The target was Regulator of microtubule dynamics protein 1 from Phytophthora, or possibly one domain of it.

Target sequence: MVSAEALQVDELNNDITFDRRELLNKLKEMHAAHPEDIGVIWRLTRACYDVSNLKATSDNEKKNLIYDAHDIIKKALDLTQDNAEVHNW

Starting nanobody, numbered sequentially along the chain: QVQLQESGGGLVQAGGSLRLSCAASGSISSFDAMGWYRQAPGKEREFVAGILQQGFPNYADSVKGRFTISRDNAKNTVYLQMNSLKPEDTAVYYCAVATFRQFLFMRRPGAEVAYWGQGTQVTVSS

Structure prediction before any mutation:
């Protein structure tokens, strides 16, 4: 998923007027479809942090988003350490 | 362009401690990760530790439990607290900045980072 979908997501990310929660939801869907795609994982993590920093995000939601991002990153690090085949993506 | 300024290296006896610092300046807004690599004489440069802007330390197996990475985002500064030092930790330690993607691969041999510092010598005597 490194080409067309990644370019679309990056265009939306660069558009500061695009809703950060919509971007997060899009990346959650992409992650559900491609749970071991490193390109999706790091973009999803970035989206979690961006939403967690919004003024409208409650303290409880911020805590949950950070926890979720950390869990996702931990799994991604396991993939990049233990799987030589990850280089092919 | 990014500039990295390492400090804190030196000579210490085995079992001792050192704390390294590295301040980053310049065009750093696109680099979510900072970290440390090291290179001993006659060896390849190897990953030591990395950390994202939001936290999340990542360590090489050889230093886990002995070294602690942290950062001060307001100062764009990363720290490496090195405890229980061994002679095999003797190396030049290099500060690095990296993207989010590069962070996920920092532990792999030959991993890319965006910029390197000039390095600081750490010498651990037996």
């Amino acid at each position: 998923m490194v080409s067309a979908e990644a370019l679309q997501v990056d265009e939306l990310n660069n558009d500061i007027t695009f809703d950060r929660r919509e971007l997060l939801n899009k990346l959650k869907e992409m992650h559900a479809a491609h749970p071991e795609d490193i390109g999706v994982i790091w973009r999803l993590t970035r989206a979690c942090y961006d939403v967690s920093n919004l003024k409208a995000t409650s303290d409880n939601e911020k805590k949950n988003l950070i926890y979720d991002a950390h869990d996702i990153i931990k799994k991604a690090l396991d993939l990049t350490q233990d799987n030589a085949e990850v280089h092919n993506w | 362009q990014v500039q990295l300024q390492e400090s804190g290296g030196g000579l210490v006896q085995a079992g001792g401690s050192l704390r390294l610092s590295c301040a980053a300046s310049g065009s750093i807004s696109s680099f979510d990760a900072m970290g440390w690599y090291r290179q001993a004489p006659g060896k390849e440069r190897e990953f030591v530790a990395g950390i994202l802007q939001q936290g999340f330390p990542n360590y090489a197996d050889s230093v886990k439990g002995r070294f602690t990475i942290s950062r001060d985002n307001a100062k764009n500064t990363v720290y490496l607290q090195m405890n229980s030092l061994k002679p095999e930790d003797t190396a030049v330690y290099y500060c690095a900045v990296a993207t989010f993607r590069q962070f996920l691969f920092m532990r792999r041999p030959g991993a890319e980072v965006a910029y390197w510092g000039q390095g600081t010598q750490v010498t651990v005597s037996s």

All structures were computational models of the nanobody with its target, and all binding outcomes were predictions rather than measurements.

The first mutant changed the nanobody's Phe105 to Leu, in CDR3, and predicted affinity decreased. Phe105 had packed against target Ile38 and Thr80, whereas the mutant could not be placed reliably on the target. Leucine is also hydrophobic, so the size or flat face of the ring may have mattered. The parent sequence, meaning the best design so far, was kept.

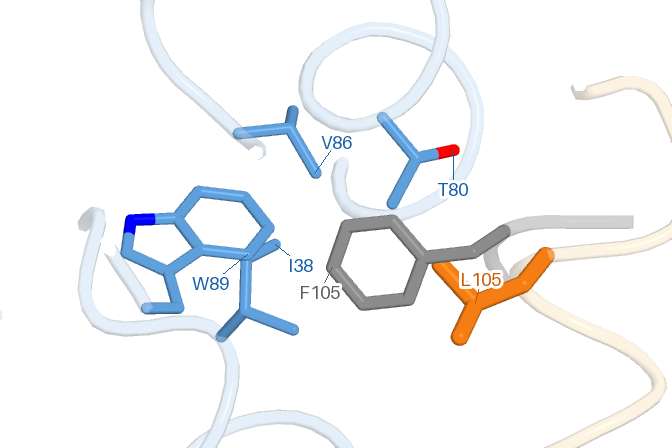
Phe105 to Leu near target Ile38, Thr80, Val86 and Trp89, with the old side chain in gray, the new one in orange and target residues in blue. Dashes in these pictures mark polar contacts in a single prediction; the discussion ignores those that don't recur across predictions.

Changing CDR3 Arg108 to Tyr gave a large predicted loss and was discarded. The arginine had hydrogen-bonded to target His87 and to the backbone of Thr80 and Asn83, while also packing on Thr80 and His87. The mutant's binding position was uncertain. A rigid ring with one hydroxyl probably could not replace a flexible side chain with several hydrogen-bond donors.

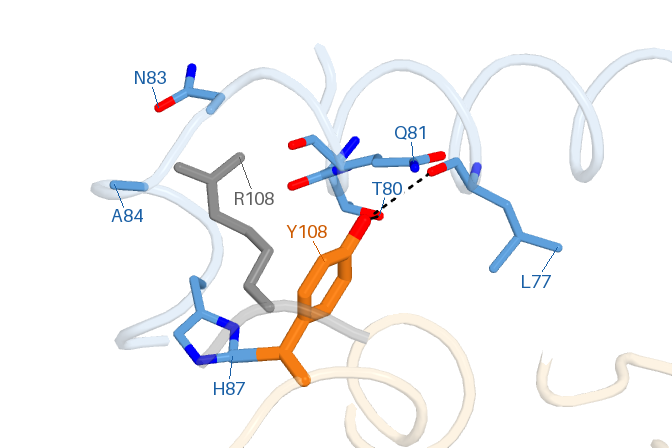
Arg108 to Tyr near target Thr80, Gln81, Asn83 and His87.

With Gln53 to Phe, in CDR2, predicted affinity was essentially unchanged. Neither side chain made consistent contact with the target, so the added ring apparently had nothing to pack against. The parent sequence retained Gln53.

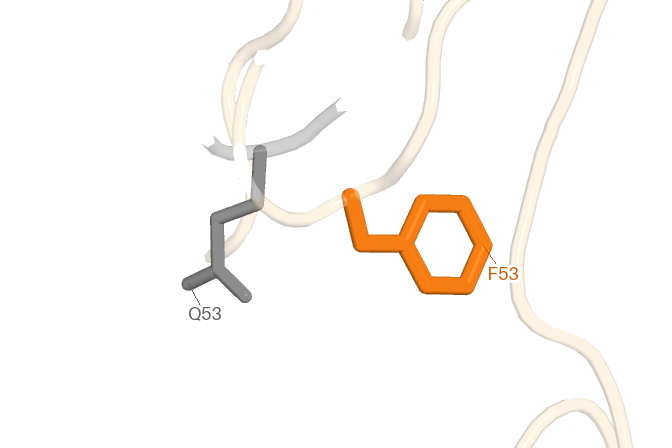
Gln53 to Phe, with no target residue close enough to be drawn.

The Arg101 to Lys mutant, in CDR3, scored about level with the parent sequence and was not adopted. Both long, positively charged side chains packed against target Trp42, suggesting that either could serve there. The nanobody's neighboring Phe100 gained contact with target Ile73 and lost it with Arg46.

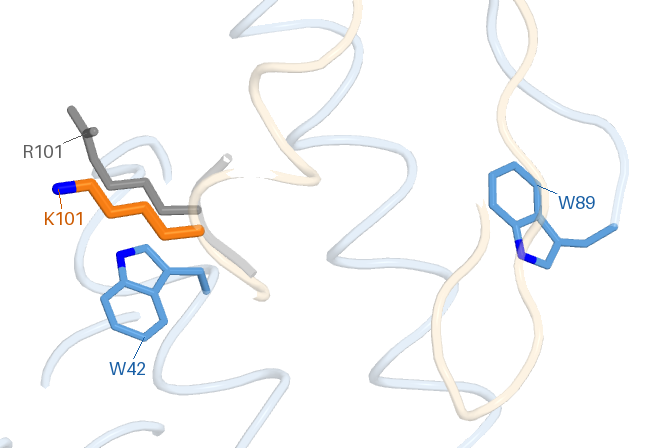
Arg101 to Lys beside target Trp42 and Trp89.

Replacing CDR3 Arg107 with Leu caused predicted affinity to fall sharply, and the edit was dropped. Arg107 had both packed against and hydrogen-bonded to target Gln81. No dependable binding arrangement emerged for the mutant, plausibly because leucine is shorter and its side chain cannot form hydrogen bonds.

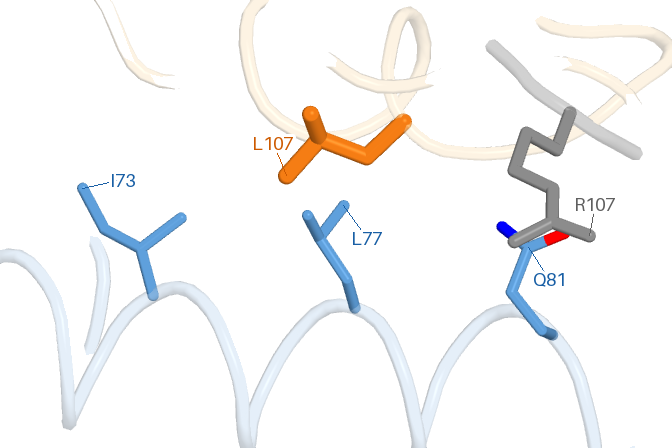
Arg107 to Leu, laid onto the parent's pose, near target Ile73, Leu77 and Gln81.

The Phe105 to Thr mutant scored below the parent sequence and was set aside. Its model was too uncertain to show what replaced the ring's contacts with target Ile38 and Thr80. Together with the leucine result, this suggested that smaller side chains, polar or not, covered this patch poorly.

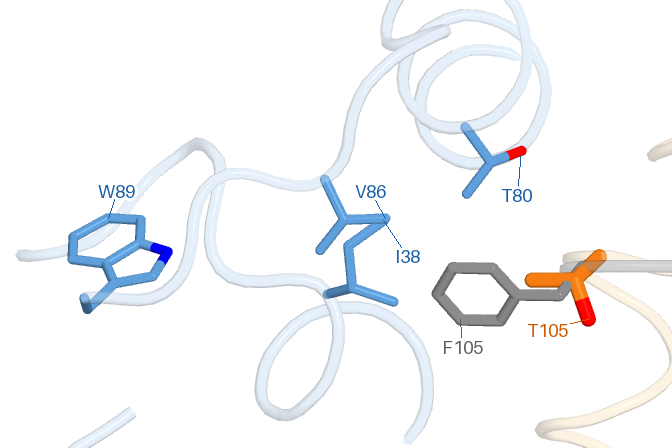
Phe105 to Thr near target Ile38, Thr80, Val86 and Trp89.

For CDR3 Leu104 to Trp, the predicted loss was large, so leucine stayed. It had packed against Ala76 and Leu77 on a target helix, with its backbone hydrogen-bonded to Thr80. The mutant had no well-defined placement. The much bulkier indole may have been too large to let the loop sit close to the helix.

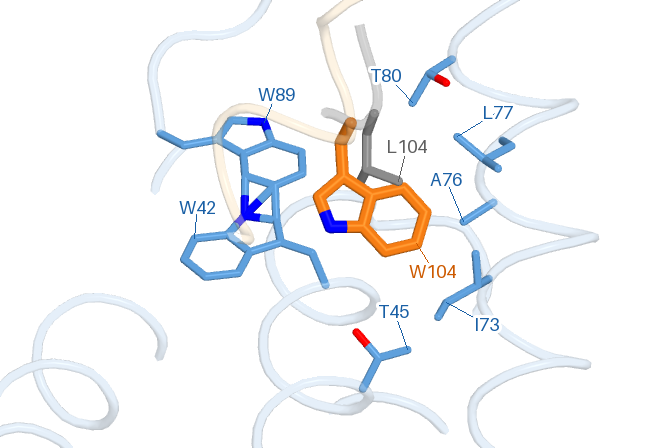
Leu104 to Trp among target Trp42, Ile73, Ala76, Leu77 and Thr80.

Changing Arg107 to Pro decreased predicted affinity and was not carried forward. The mutant's orientation on the target was unresolved. Like leucine, proline has no side-chain donor for target Gln81, which may explain both losses, although the contacts did not reveal why proline cost less.

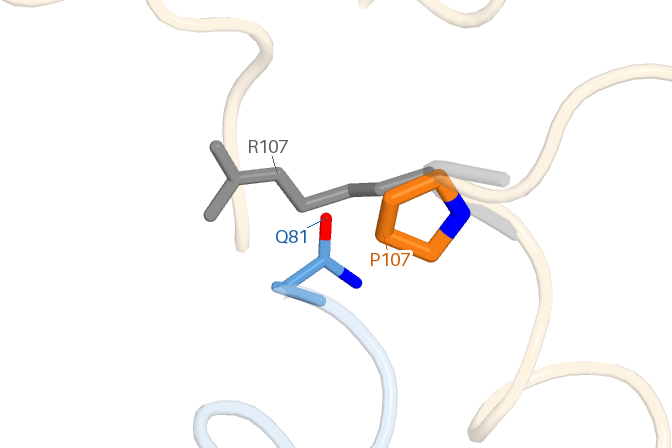
Arg107 to Pro, laid onto the parent's pose, beside target Gln81.

The edit Arg101 to Phe produced a predicted loss and was rejected. Although a phenyl ring could in principle stack on target Trp42, where the arginine had packed, the complex could not be modeled with confidence. Since lysine had been tolerated, the position seemed to favor a flexible cation, which can interact well with an aromatic face.

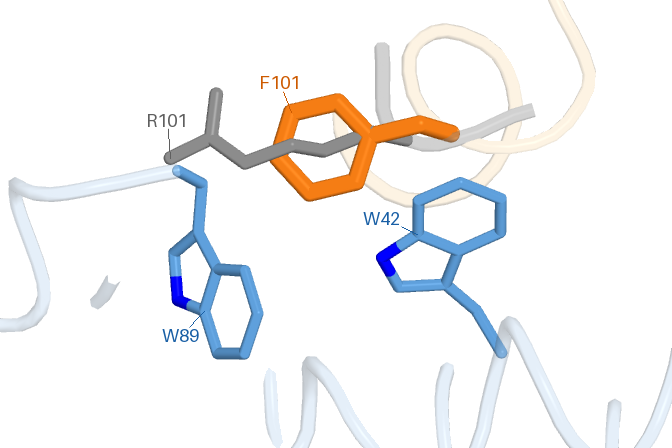
Arg101 to Phe beside target Trp42 and Trp89.

With Leu104 to Arg, the mutant scored below the parent sequence, which was retained. No trustworthy contacts could be assigned in place of leucine's packing on target Ala76 and Leu77. A long, charged side chain was probably a poor match for this nonpolar site.

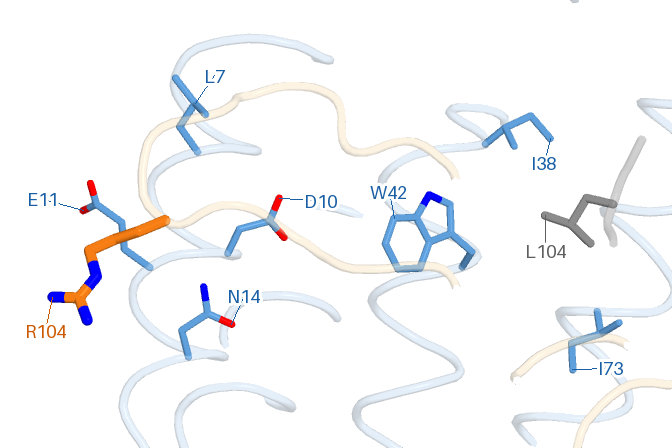
Arg104 in place of Leu, laid onto the parent's pose, near target Asp10, Glu11, Ile38, Trp42 and Ile73.

When CDR2 Gln54 was changed to Val, predicted affinity decreased, and the edit was discarded. Glutamine had rested against target Tyr49, while the mutant did not settle into a clear binding position. A branched, purely nonpolar side chain may have been ill suited to the surroundings of the tyrosine's hydroxyl.

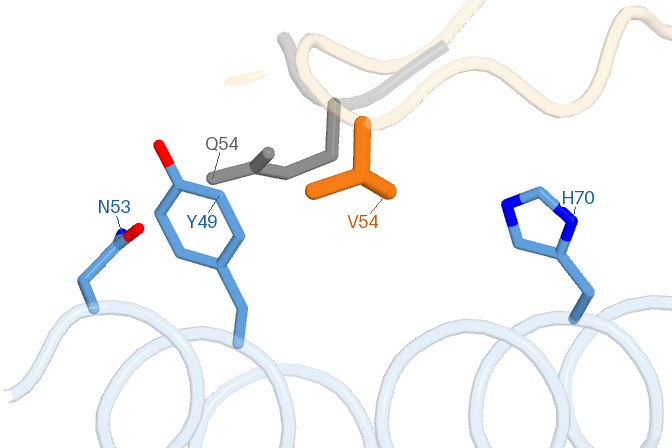
Gln54 to Val near target Tyr49, Asn53 and His70.

When Gln54 was changed to Asp, predicted affinity increased. Aspartate preserved the packing against target Tyr49 and added hydrogen bonds to both Tyr49 and His70, and the nanobody's Phe100 gained contact with target Ile73. The short carboxylate appeared well placed to accept bonds that glutamine had not made and valine could not. This mutant became the parent sequence.

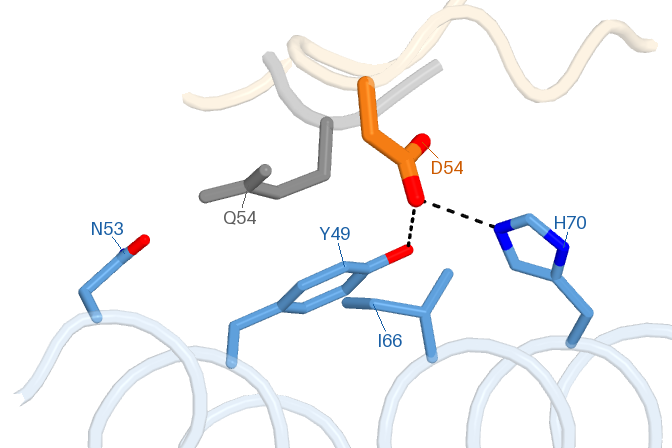
Gln54 to Asp near target Tyr49, Asn53, Ile66 and His70.

Changing CDR2 Phe56 to Trp gave a predicted gain. Both rings packed on target His70, Ile73 and Lys74, but contacts shifted elsewhere. The nanobody's Phe103 now reached target Ile73, and its Leu104 reached target Ile41 and Ile73. Meanwhile, nanobody Asn58 lost contact with target Leu77, Phe100 lost contact with target Ile73, and Arg108 lost its hydrogen bond to the target's Asn83 backbone. The broader ring may have covered the helix more fully, though these mixed changes did not single out a cause. Trp56 joined Asp54 in the parent sequence.

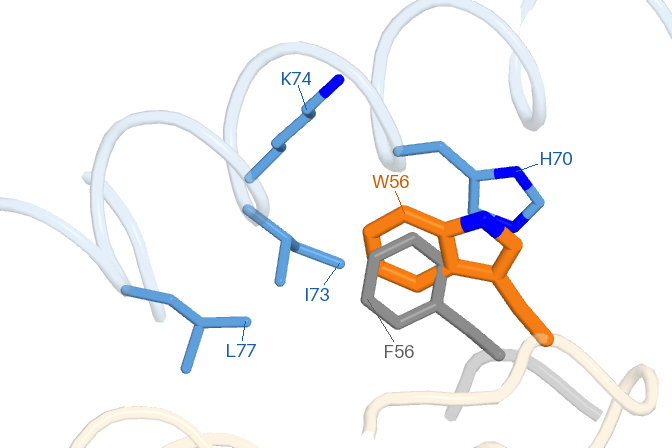
Phe56 to Trp against target His70, Ile73, Lys74 and Leu77.

The Leu104 to Val mutant scored above the parent sequence. In that parent, leucine packed on target Ile41, Trp42, Ile73 and Ala76. Valine exchanged Ile41 for Ile38 and kept the rest, along with the backbone hydrogen bond to target Thr80. In addition, nanobody Trp56 reached target Leu77, and Phe100 regained target Ile73. Given the losses with tryptophan and arginine, a compact hydrophobic residue probably let the loops seat more snugly. Val104 was carried forward.

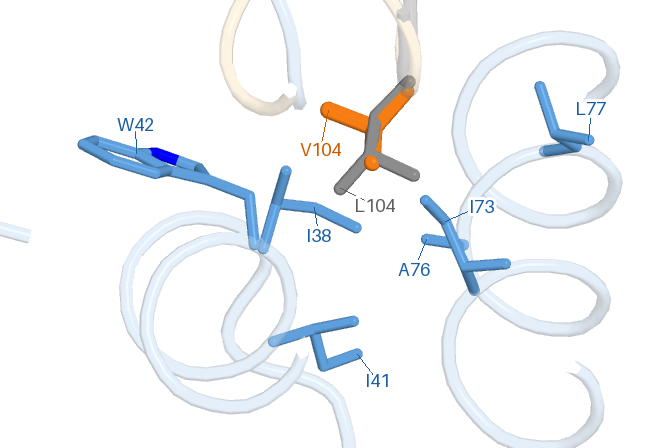
Leu104 to Val among target Ile38, Ile41, Trp42, Ile73, Ala76 and Leu77.

Replacing Arg108 with Asn lowered predicted affinity, so arginine remained. In the current parent sequence it packed on target Ala84 and hydrogen-bonded to that residue's backbone. Asparagine kept the packing but not the bond, and nanobody Arg107 lost contact with target Leu77. Considered alongside tyrosine, this suggested that polarity was insufficient without arginine's reach and donor geometry.

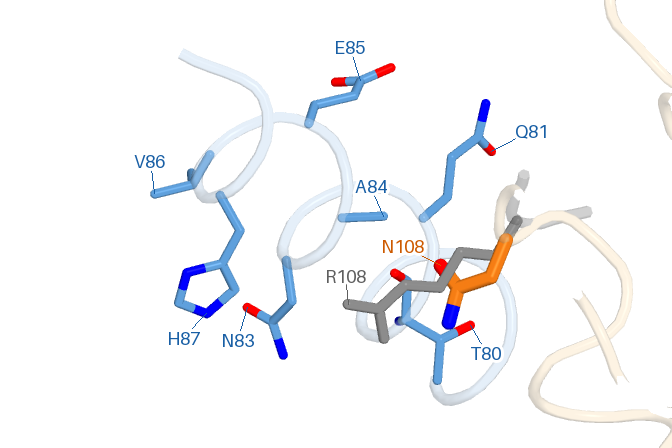
Arg108 to Asn near target Asn83, Ala84, Glu85 and His87.

Arg107 to Leu, now made in the parent sequence carrying Asp54, Trp56 and Val104, again brought a large predicted loss and was dropped. Here the arginine packed on target Leu77 and Gln81 and formed a salt bridge with Asp78. The mutant once more lacked a credible placement. Leucine could offer packing but no charge, so the polar end of arginine appeared important in both backgrounds.

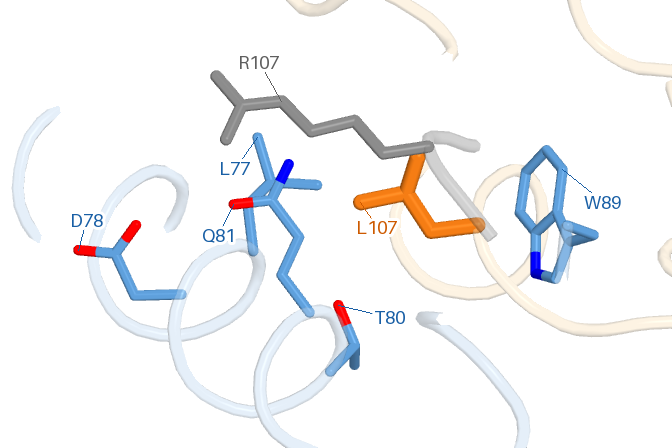
Arg107 to Leu near target Leu77, Asp78, Thr80 and Gln81.

The best design overall combined Gln54 to Asp, Phe56 to Trp and Leu104 to Val. Its predicted affinity was far above that of the starting nanobody, and its interface was modeled with confidence.

Final sequence: QVQLQESGGGLVQAGGSLRLSCAASGSISSFDAMGWYRQAPGKEREFVAGILQDGWPNYADSVKGRFTISRDNAKNTVYLQMNSLKPEDTAVYYCAVATFRQFVFMRRPGAEVAYWGQGTQVTVSS

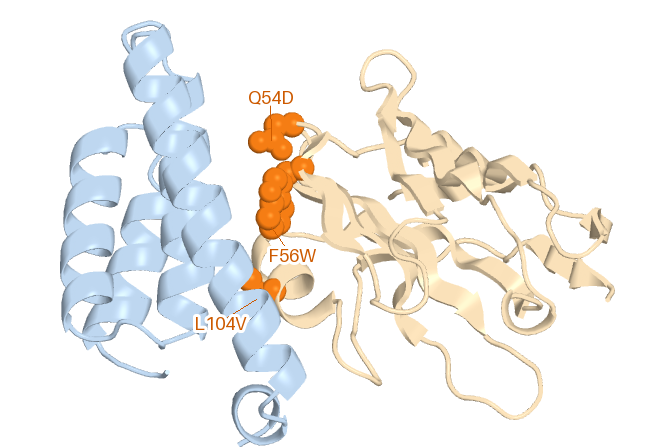
The final complex, with the target in pale blue, the nanobody in pale orange and the side chains that differ from the start as orange spheres.

The predictions favored a binder that covered the target's largely helical site with a hydrophobic center and specific polar contacts around it. At the center, nanobody position 104 preferred a compact nonpolar side chain, valine, against target Ile38, Trp42, Ile73 and Ala76, with its backbone bonded to Thr80. Large aromatic residues were favored nearby: nanobody Trp56 lay along target His70, Ile73, Lys74 and Leu77, and Phe105 covered target Ile38, Thr80, Val86 and His87. Nanobody Phe100 packed on target Thr45, Arg46, Tyr49 and Ile73, and Phe103 on target Ile73 and Leu77, but neither position was varied.

Among the polar contacts, the models favored a short hydrogen-bond acceptor, aspartate, at nanobody position 54, facing target Tyr49 and His70. They also favored arginine at 107 to pair with target Asp78, arginine at 108 to reach the target backbone at Ala84, and either arginine or lysine at 101 against target Trp42. The changes to avoid, by these predictions, were bulk or positive charge at 104, smaller side chains at 105, a nonpolar residue at 54, and uncharged replacements at 101, 107 or 108. An aromatic ring at position 53, which made no consistent target contact, offered no predicted benefit.